Mutating a nanobody against an AhpD family protein

A lone tyrosine sits among the mostly helical residues of this site, on an alkylhydroperoxidase AhpD family core domain protein. The structures here were all modeled and nothing was measured, so read every effect on binding as a prediction.

Target sequence: MEIKNPMEVFQNEAPEVAAAFNNLIGALSSTGGLDARTQQLIYIGMKASQGDAGAVIAHTPMAKQAGATREELKDTILLTLTVSGIKGVVTCLQGALSAYDNC

Starting nanobody: QVQLQESGGGSVQAGGSLTLSCAASGYTKSINAMGWFRQAPGKENEGVAAIRFFNGKTTYADSVKGRFTISRDNAKDTVYLRMNSLKPEDTAIYYCASLFIMIGGALQPLYWGQGTQVTVSS

Computed backbone of the complex, before any changes:
């Protein structure tokens, strides 16, 4: 069984729901209160606290492209210690730093 | 599924203009953004221009700002790339893509067209 891009699967299996969700994401990206770097770091922190390594790794290059530093990425994941214990660190820290170094 | 068909490619002298079209068909209500990408010989694919459907916001690569314009038909099934002041370095295969908007505003291609060749001669 071949593993596909999760967003492609979502779009194929539930196109109207995926479109509505993507409109929400687009609107949030356009509110203007946070720049792209800050949005990426906040999002990475939220996903790390859930232990979602896939989302953290996928968004790390986007954060770097938006100007986030390696230290900002590291600190973002370390902050999750305050809300989810060690989960974010053990599931996400190594993969995030590796993705940062290799993009 | 969504199918995308590019047209309008061709050969032009430096300084000339071309307009590319991308017609979407199939389940087009699912499309939230569309964009153009290009691949020159021996180079990586690069994003050129994109338009977000919900607010009409456009973005451009620095190399094409002021020369290229992306627009959308009011009927919502076709996007265009108007390319002015073409340079030899604009020579590439141009691909249309439907795009998913990621958190932070990054755009992820989901469906690709077949590509159309643009050749700009000195």
């Amino acid at each position: 069984m071949e593993i596909k891009n999760p967003m492609e699967v979502f779009q194929n299996e539930a196109p109207e729901v995926a479109a509505a969700f993507n409109n929400l994401i687009g609107a949030l990206s356009s509110t203007g209160g946070l720049d792209a770097r800050t949005q990426q770091l906040i999002y990475i922190g939220m996903k790390a606290s859930q232990g979602d390594a896939g989302a953290v790794i996928a968004h790390t290059p986007m954060a770097k492209q938006a100007g986030a530093t390696r230290e900002e990425l590291k600190d973002t994941i370390l902050l999750t210690l305050t809300v989810s214990g060690i989960k974010g660190v053990v599931t996400c820290l190594q993969g995030a730093l590796s993705a940062y170094d290799n993009c | 599924q969504v199918q995308l068909q590019e047209s309008g490619g061709g050969s032009v002298q430096a300084g000339g203009s071309l307009t590319l079209s991308c017609a979407a068909s199939g389940y087009t209500k699912s499309i939230n953004a569309m964009g153009w990408f290009r691949q020159a010989p021996g180079k990586e694919n690069e994003g050129v221009a994109a338009i977000r459907f919900f607010n009409g916001k456009t973005t451009y690569a620095d190399s094409v700002k002021g020369r290229f314009t992306i627009s959308r038909d009011n009927a919502k099934d076709t996007v265009y790339l108007r390319m002015n002041s073409l340079k030899p370095e604009d020579t590439a295969i141009y691909y249309c893509a439907s795009l998913f908007i990621m958190i932070g505003g990054a755009l992820q291609p989901l469906y690709w067209g077949q590509g159309t060749q643009v050749t700009v001669s000195s």

Numbering runs sequentially along each chain, with no antibody scheme. Mutations are always in the nanobody, and "the template" means the best design up to that point.

1. F100M, I101V and Q108L, all in CDR3, were together expected to hurt binding. Phe100 had packed against the target's Met7, Asn22 and Ile25, and Ile101 against its Asn22 and Gly26, while Gln108 only grazed the surface. The mutant had no reliable pose. Losing a ring and shortening its neighbor may have loosened the packing, but neither was tested alone.

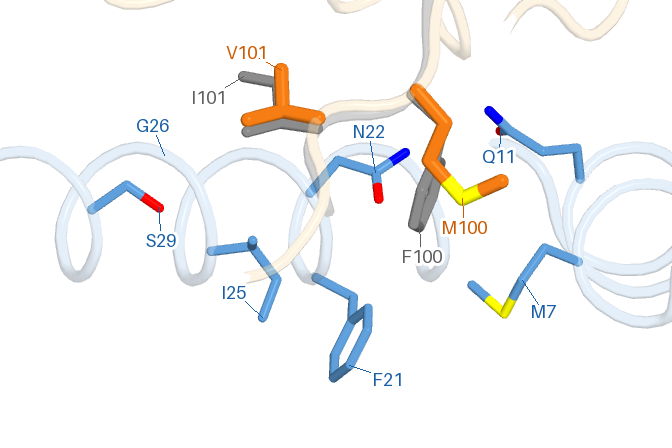
F100M and I101V near target Met7, Asn22, Ile25 and Gly26, with old side chains gray, new ones orange and target residues blue. Here and below, any dashes link polar atoms that lie close in one sampled model; only those that persist from model to model count as bonds in the text.

2. The CDR1 pair S30T and N32H underperformed in silico. Ser30 had hydrogen-bonded to target Gln11, and Asn32 to target Asn23 and the backbone of Ala19. A branched threonine or a larger histidine might disturb those bonds, though the new pose was too uncertain to tell.

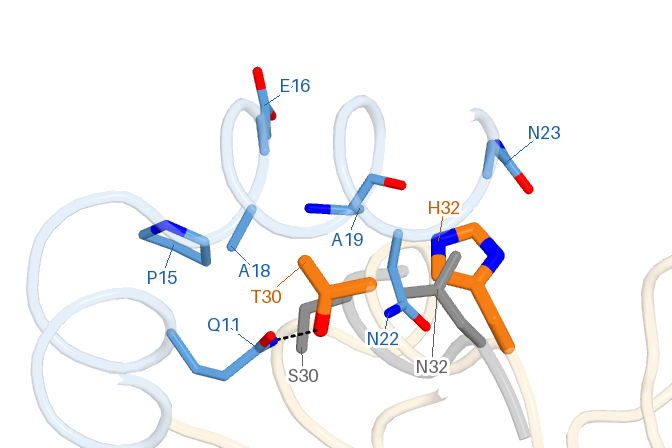
S30T and N32H near target Gln11, Ala19 and Asn23.

3. With L99A and I103V, CDR3 was expected to bind less well. Leu99 had hardly met the target, but Ile103 lay against target Ile25, Tyr43 and His59. Valine may have fallen short of them, or Leu99 may have supported the loop. No dependable pose emerged to settle it.

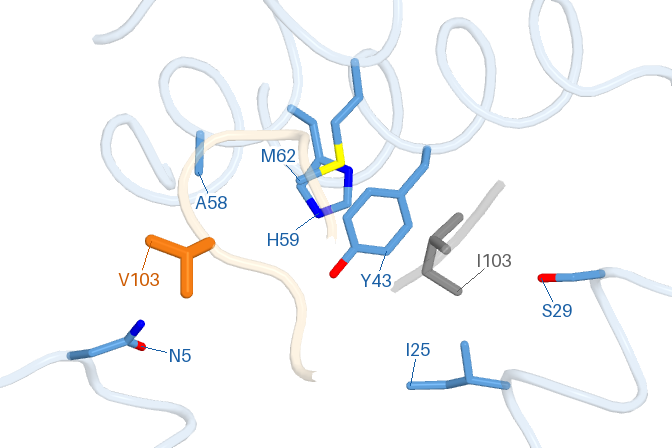
I103V, overlaid on the earlier design's pose, near target Ile25, Tyr43 and His59.

4. F100W outperformed the template in silico. Like phenylalanine, tryptophan touched target Met7 and Asn22, but it traded Ile25 for Phe10, Ala18 and Phe21. The larger ring probably covered this hydrophobic patch better, outweighing hydrogen bonds lost from the binder's Ser30 side chain and Gly105 backbone. This became the template.

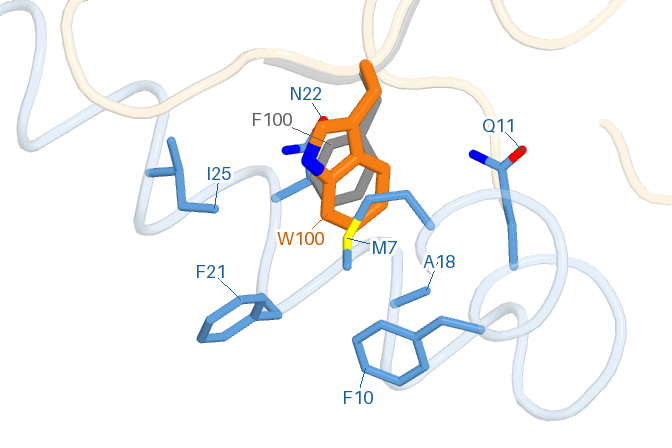
F100W beside target Met7, Phe10, Ala18 and Phe21.

5. S30H with W100S was expected to hurt badly. Ser30 had rested on target Gln11 and Pro15, and Trp100 on the hydrophobic patch, but the mutant could not be placed with confidence. A small polar serine would leave that patch bare, the likelier cause, although histidine may have contributed.

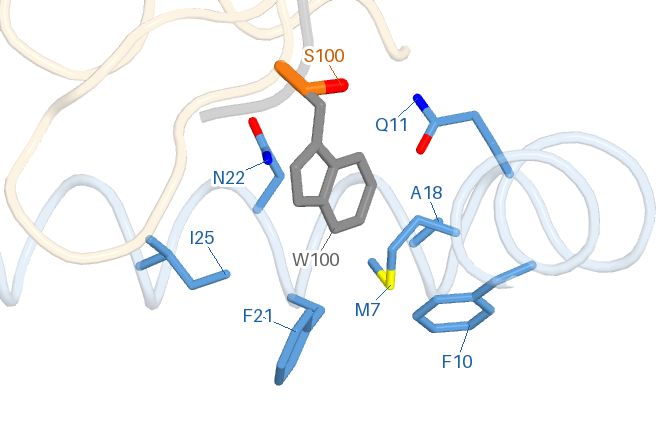
W100S near target Met7, Phe10, Ala18 and Phe21.

6. M102Y and Y111M were expected to help. Tyr102 kept methionine's packing on target His59 and Met62 and added a backbone hydrogen bond to target Ser29, as did the binder's Gly104 and Gly105. Met111 still touched target Glu8 but gave up tyrosine's bond to Asn12. The ring at 102 may have seated the loop better, though the credit belonged to the pair. Both were carried forward.

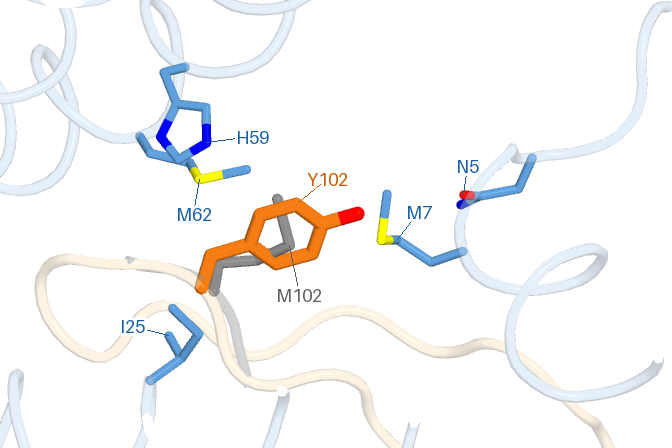
M102Y beside target His59 and Met62.

7. A mutant combining Y27N, S30E and L110F underperformed in silico. Asn27 lost the tyrosine's contact with target Pro15, Glu30 lost the backbone bond to target Gln11, and Phe110 touched Gln11 where leucine had touched Met7. Any of these could have outweighed the binder's new Asn32 contacts with target Ala19.

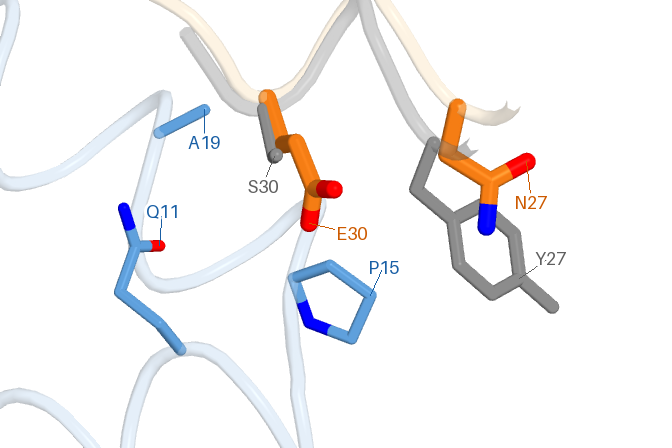
Y27N and S30E near target Gln11, Pro15 and Ala19.

8. I101L plus L110A was expected to hurt. Leu101 kept its backbone bond and packing with target Asn22 but no longer covered Gly26, a flat spot that isoleucine's branching may fit better. Ala110 lost leucine's contact with target Met7, so both positions gave up packing.

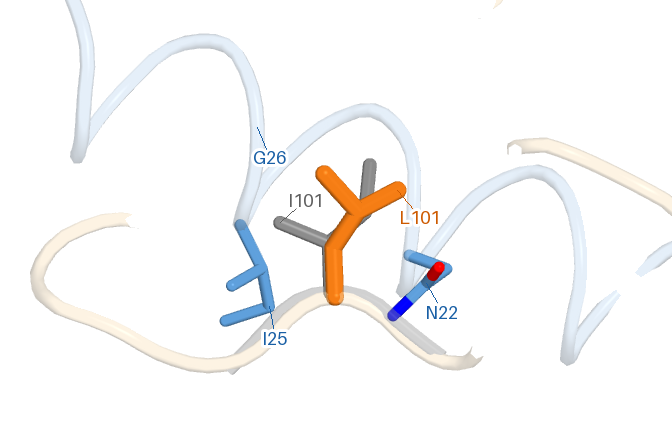
I101L beside target Asn22, Ile25 and Gly26.

9. S30N and N55D performed about level with the template in silico. Asn30 kept the backbone bond to target Gln11 and reached Ala19, while position 55 in CDR2 stayed peripheral. The binder's Arg52 gained bonds to target Ser29 and Ser30, but its Tyr102 and Gly104 lost theirs to Ser29. The changes apparently canceled, and the template stayed.

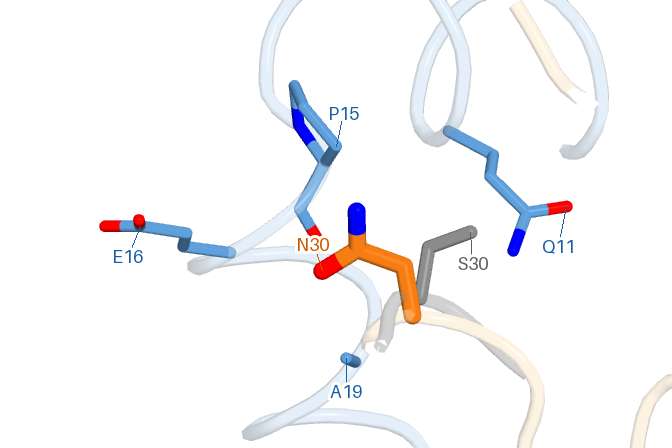
S30N near target Gln11, Pro15 and Ala19.

10. S30A with I103Q outperformed the template in silico. Ala30 kept serine's contacts, so the hydroxyl seemed dispensable by then. Gln103 retained the packing on target Ile25 and Tyr43 and the backbone bond to Gln40, and added a hydrogen bond to Tyr43. An amide on a nonpolar stem plausibly suited this partly polar spot, although the binder's Tyr102 and Gly104 lost backbone bonds. Both mutations entered the template.

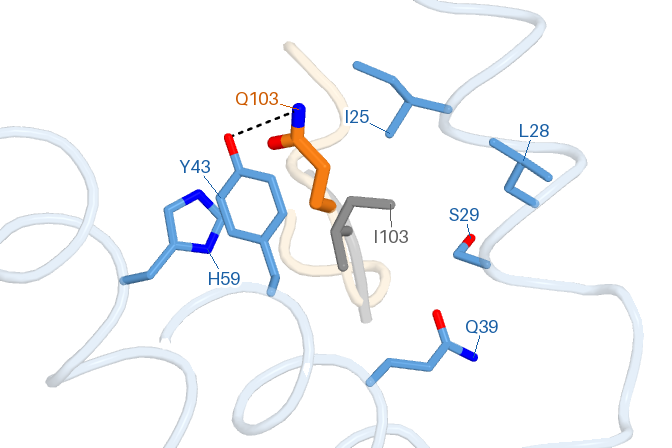
I103Q beside target Ile25, Tyr43 and His59.

11. On its own, A106W was expected to hurt. Tryptophan kept alanine's contact with target Met62 and also reached Gln65, so the contacts did not explain the result. Its bulk may have been awkward for the loop.

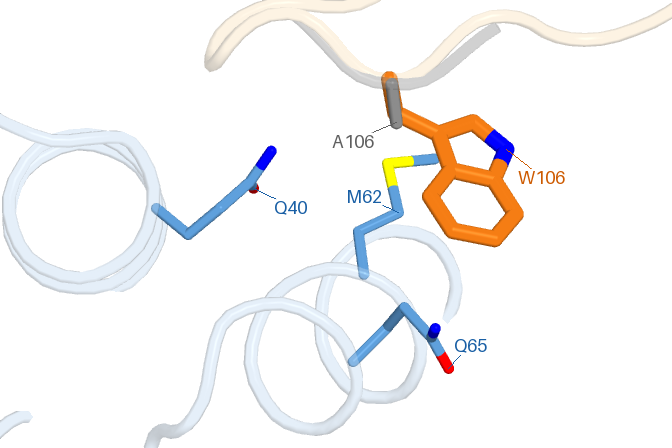
A106W near target Gln40, Met62 and Gln65.

12. A30M, F54G and S98Q together were expected to help. Met30 packed on target Gln11 but lost alanine's backbone bond there and its Pro15 contact. Gln98 hydrogen-bonded to Gln11, where serine had made no lasting contact. In CDR2, Gly54 removed a ring that by then only brushed target Asn23, and nearby Arg52 gained bonds to target Ser30 and the Gly26 backbone. These polar links may explain the gain, but no mutation was isolated. All three were kept.

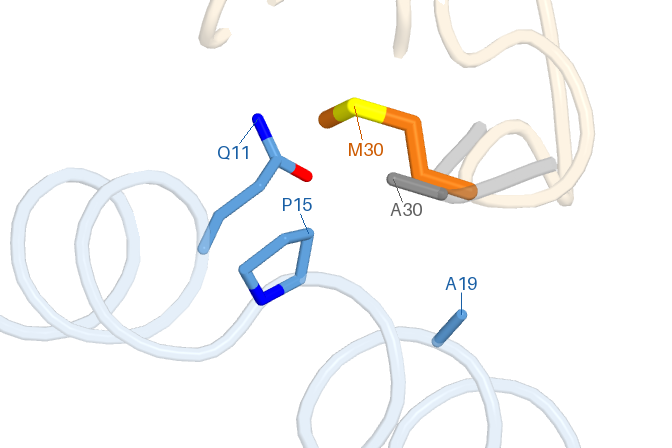
A30M near target Gln11, Pro15 and Ala19.

13. G105N underperformed severely in silico. Gly105 had only skimmed target Ser29 and Gln40, yet replacing it left no reliable pose. The loop probably needed glycine's backbone freedom, or had no room for a side chain there.

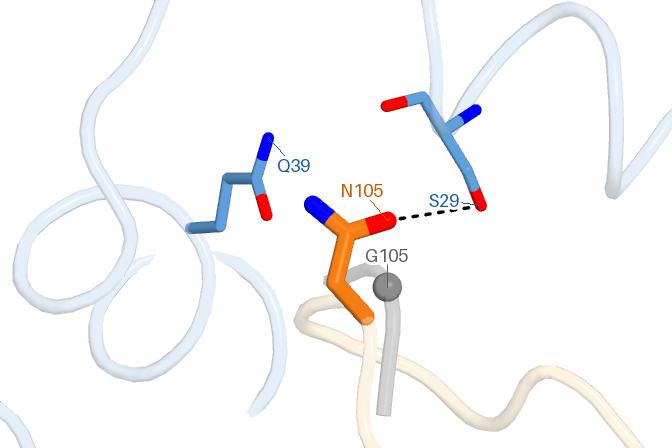
G105N near target Ser29 and Gln39.

14. A large loss of binding was expected from L110K. Leucine had packed on target Met7 and Glu8. Lysine formed no salt bridge with Glu8 and instead bonded to target Gln11, which lost its contacts with the binder's Met30 and Gln98. It seemingly abandoned useful packing and displaced better partners.

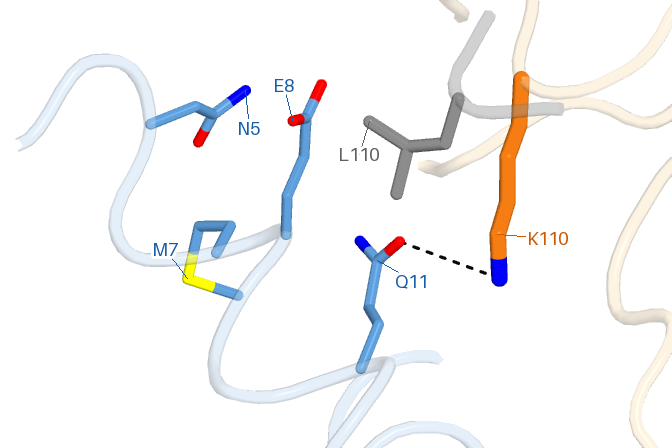
L110K near target Met7, Glu8 and Gln11.

15. W100P, I101V and G105E underperformed by a wide margin in silico. They removed the ring from the target's Met7 and Phe10 patch, shortened the side chain over its Gly26, and put a charge in place of the sensitive glycine. No trustworthy pose remained, and the causes could not be separated.

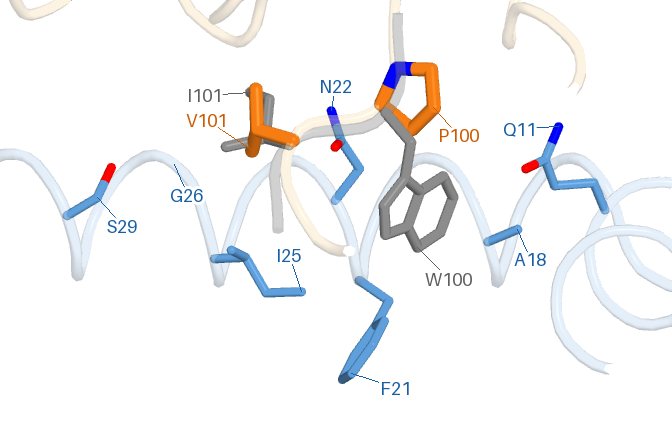
W100P and I101V near target Ala18, Phe21, Asn22 and Gly26.

16. G105Y was expected to hurt greatly. With a ring replacing the glycine beside target Ser29 and Gln40, the model found no convincing pose. As with asparagine, crowding or backbone strain seemed the likely reason.

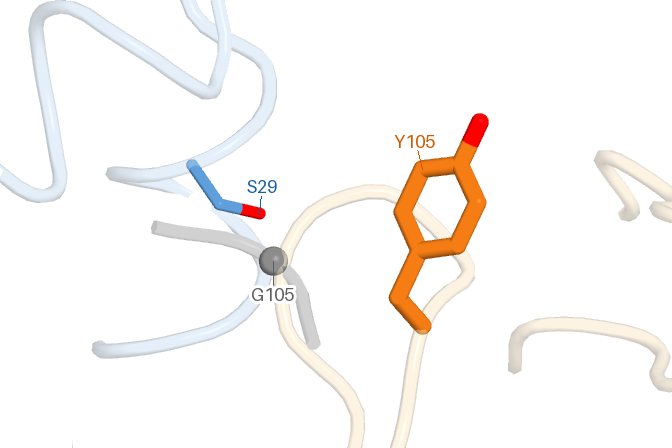
G105Y, overlaid on the earlier design's pose, beside target Ser29.

17. In CDR1, Y27M and M30D underperformed in silico. Met27 kept tyrosine's contact with target Pro15 but not Glu16. Asp30 lay against target Pro15 and Ala19 instead of Gln11, and the binder's Gln98 lost its bond to Gln11. An acid may also have been unwelcome near the target's Glu16.

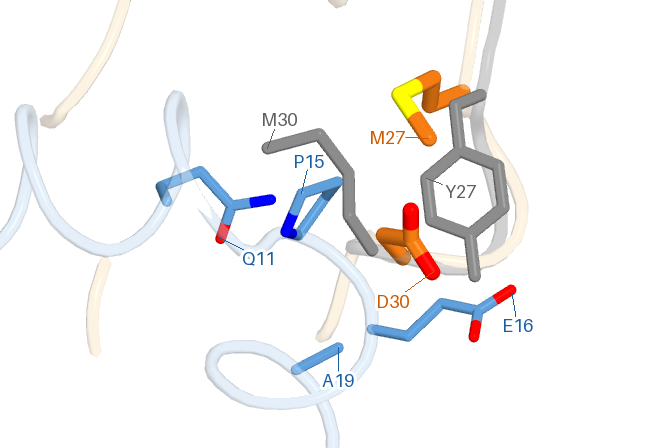
Y27M and M30D near target Gln11, Pro15, Glu16 and Ala19.

18. G105L with A106L was expected to hurt binding sharply. Both small residues, one by target Ser29 and the other on Met62, became bulky, and the pose turned uncertain. Given the earlier single mutants, losing the glycine could have been enough.

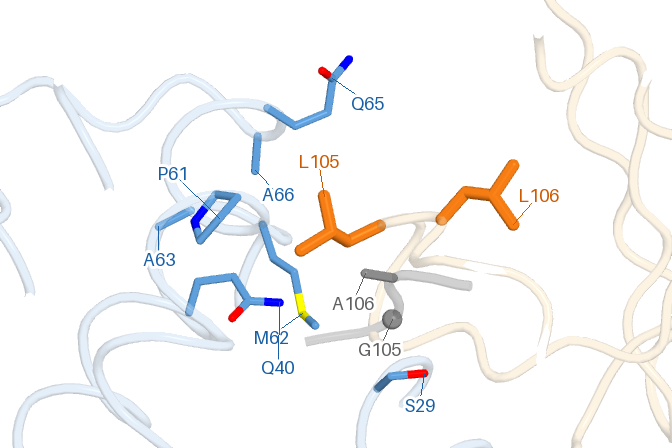
G105L and A106L, overlaid on the earlier design's pose, near target Ser29, Gln40 and Met62.

19. W100Q fell far below the template in silico. Tryptophan had covered target Met7, Phe10, Ala18 and Asn22, whereas glutamine only grazed Met7 and Asn22. A narrow polar side chain apparently could not replace the ring, and contacts gained elsewhere did not compensate.

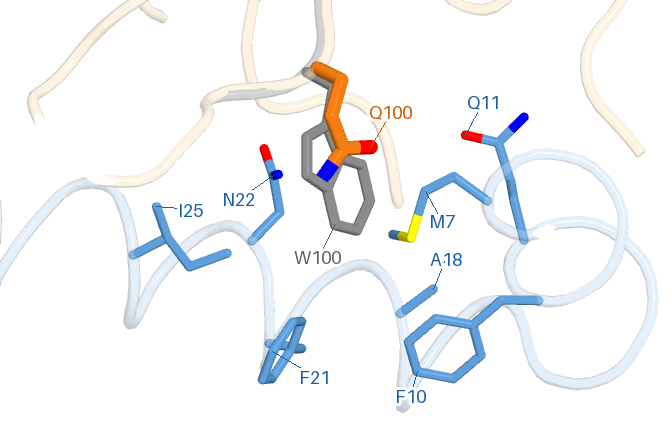
W100Q near target Met7, Phe10, Ala18 and Asn22.

The best design was mutant 12, which differed from the start by S30M, F54G, S98Q, F100W, M102Y, I103Q and Y111M. It far outperformed the starting nanobody in silico, with a confidently modeled interface.

Final nanobody: QVQLQESGGGSVQAGGSLTLSCAASGYTKMINAMGWFRQAPGKENEGVAAIRFGNGKTTYADSVKGRFTISRDNAKDTVYLRMNSLKPEDTAIYYCAQLWIYQGGALQPLMWGQGTQVTVSS

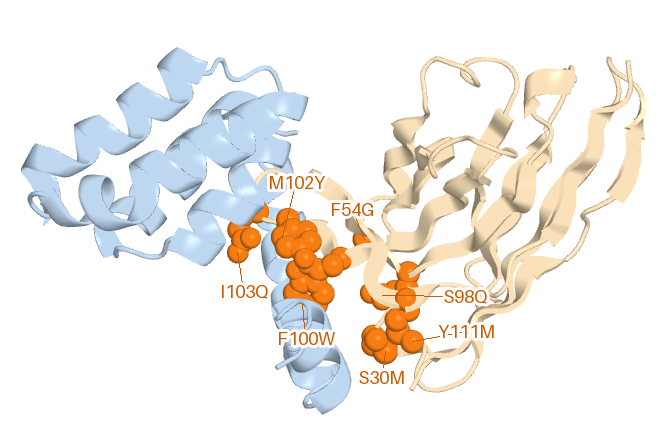
The final complex, with the target pale blue, the binder pale orange and side chains that differ from the start as orange spheres.

For this target, the predictions favored an interface carried by CDR3. The clearest preference was a large aromatic at binder position 100, with tryptophan covering target Met7, Phe10 and Ala18. Leucine at 110 did better than lysine beside target Met7, and small residues were favored at 105 and 106.

With less certainty, since they were tested only in combination, the models favored Ile101 over target Asn22 and Gly26, Tyr102 against His59 and Met62, and Gln103 hydrogen-bonding to Tyr43 and His59. Around that core, the binder's Gln98 and Met30 met target Gln11, its Tyr27 covered Pro15 and Glu16, and its Asn32 and Arg52 supplied hydrogen bonds.

The predictions argued most strongly against replacing Gly105, putting a small or polar residue at 100, or placing lysine at 110. Bulk at 106 also fared poorly. Position 30 accepted several neutral side chains, but acids there appeared only in mutants that underperformed.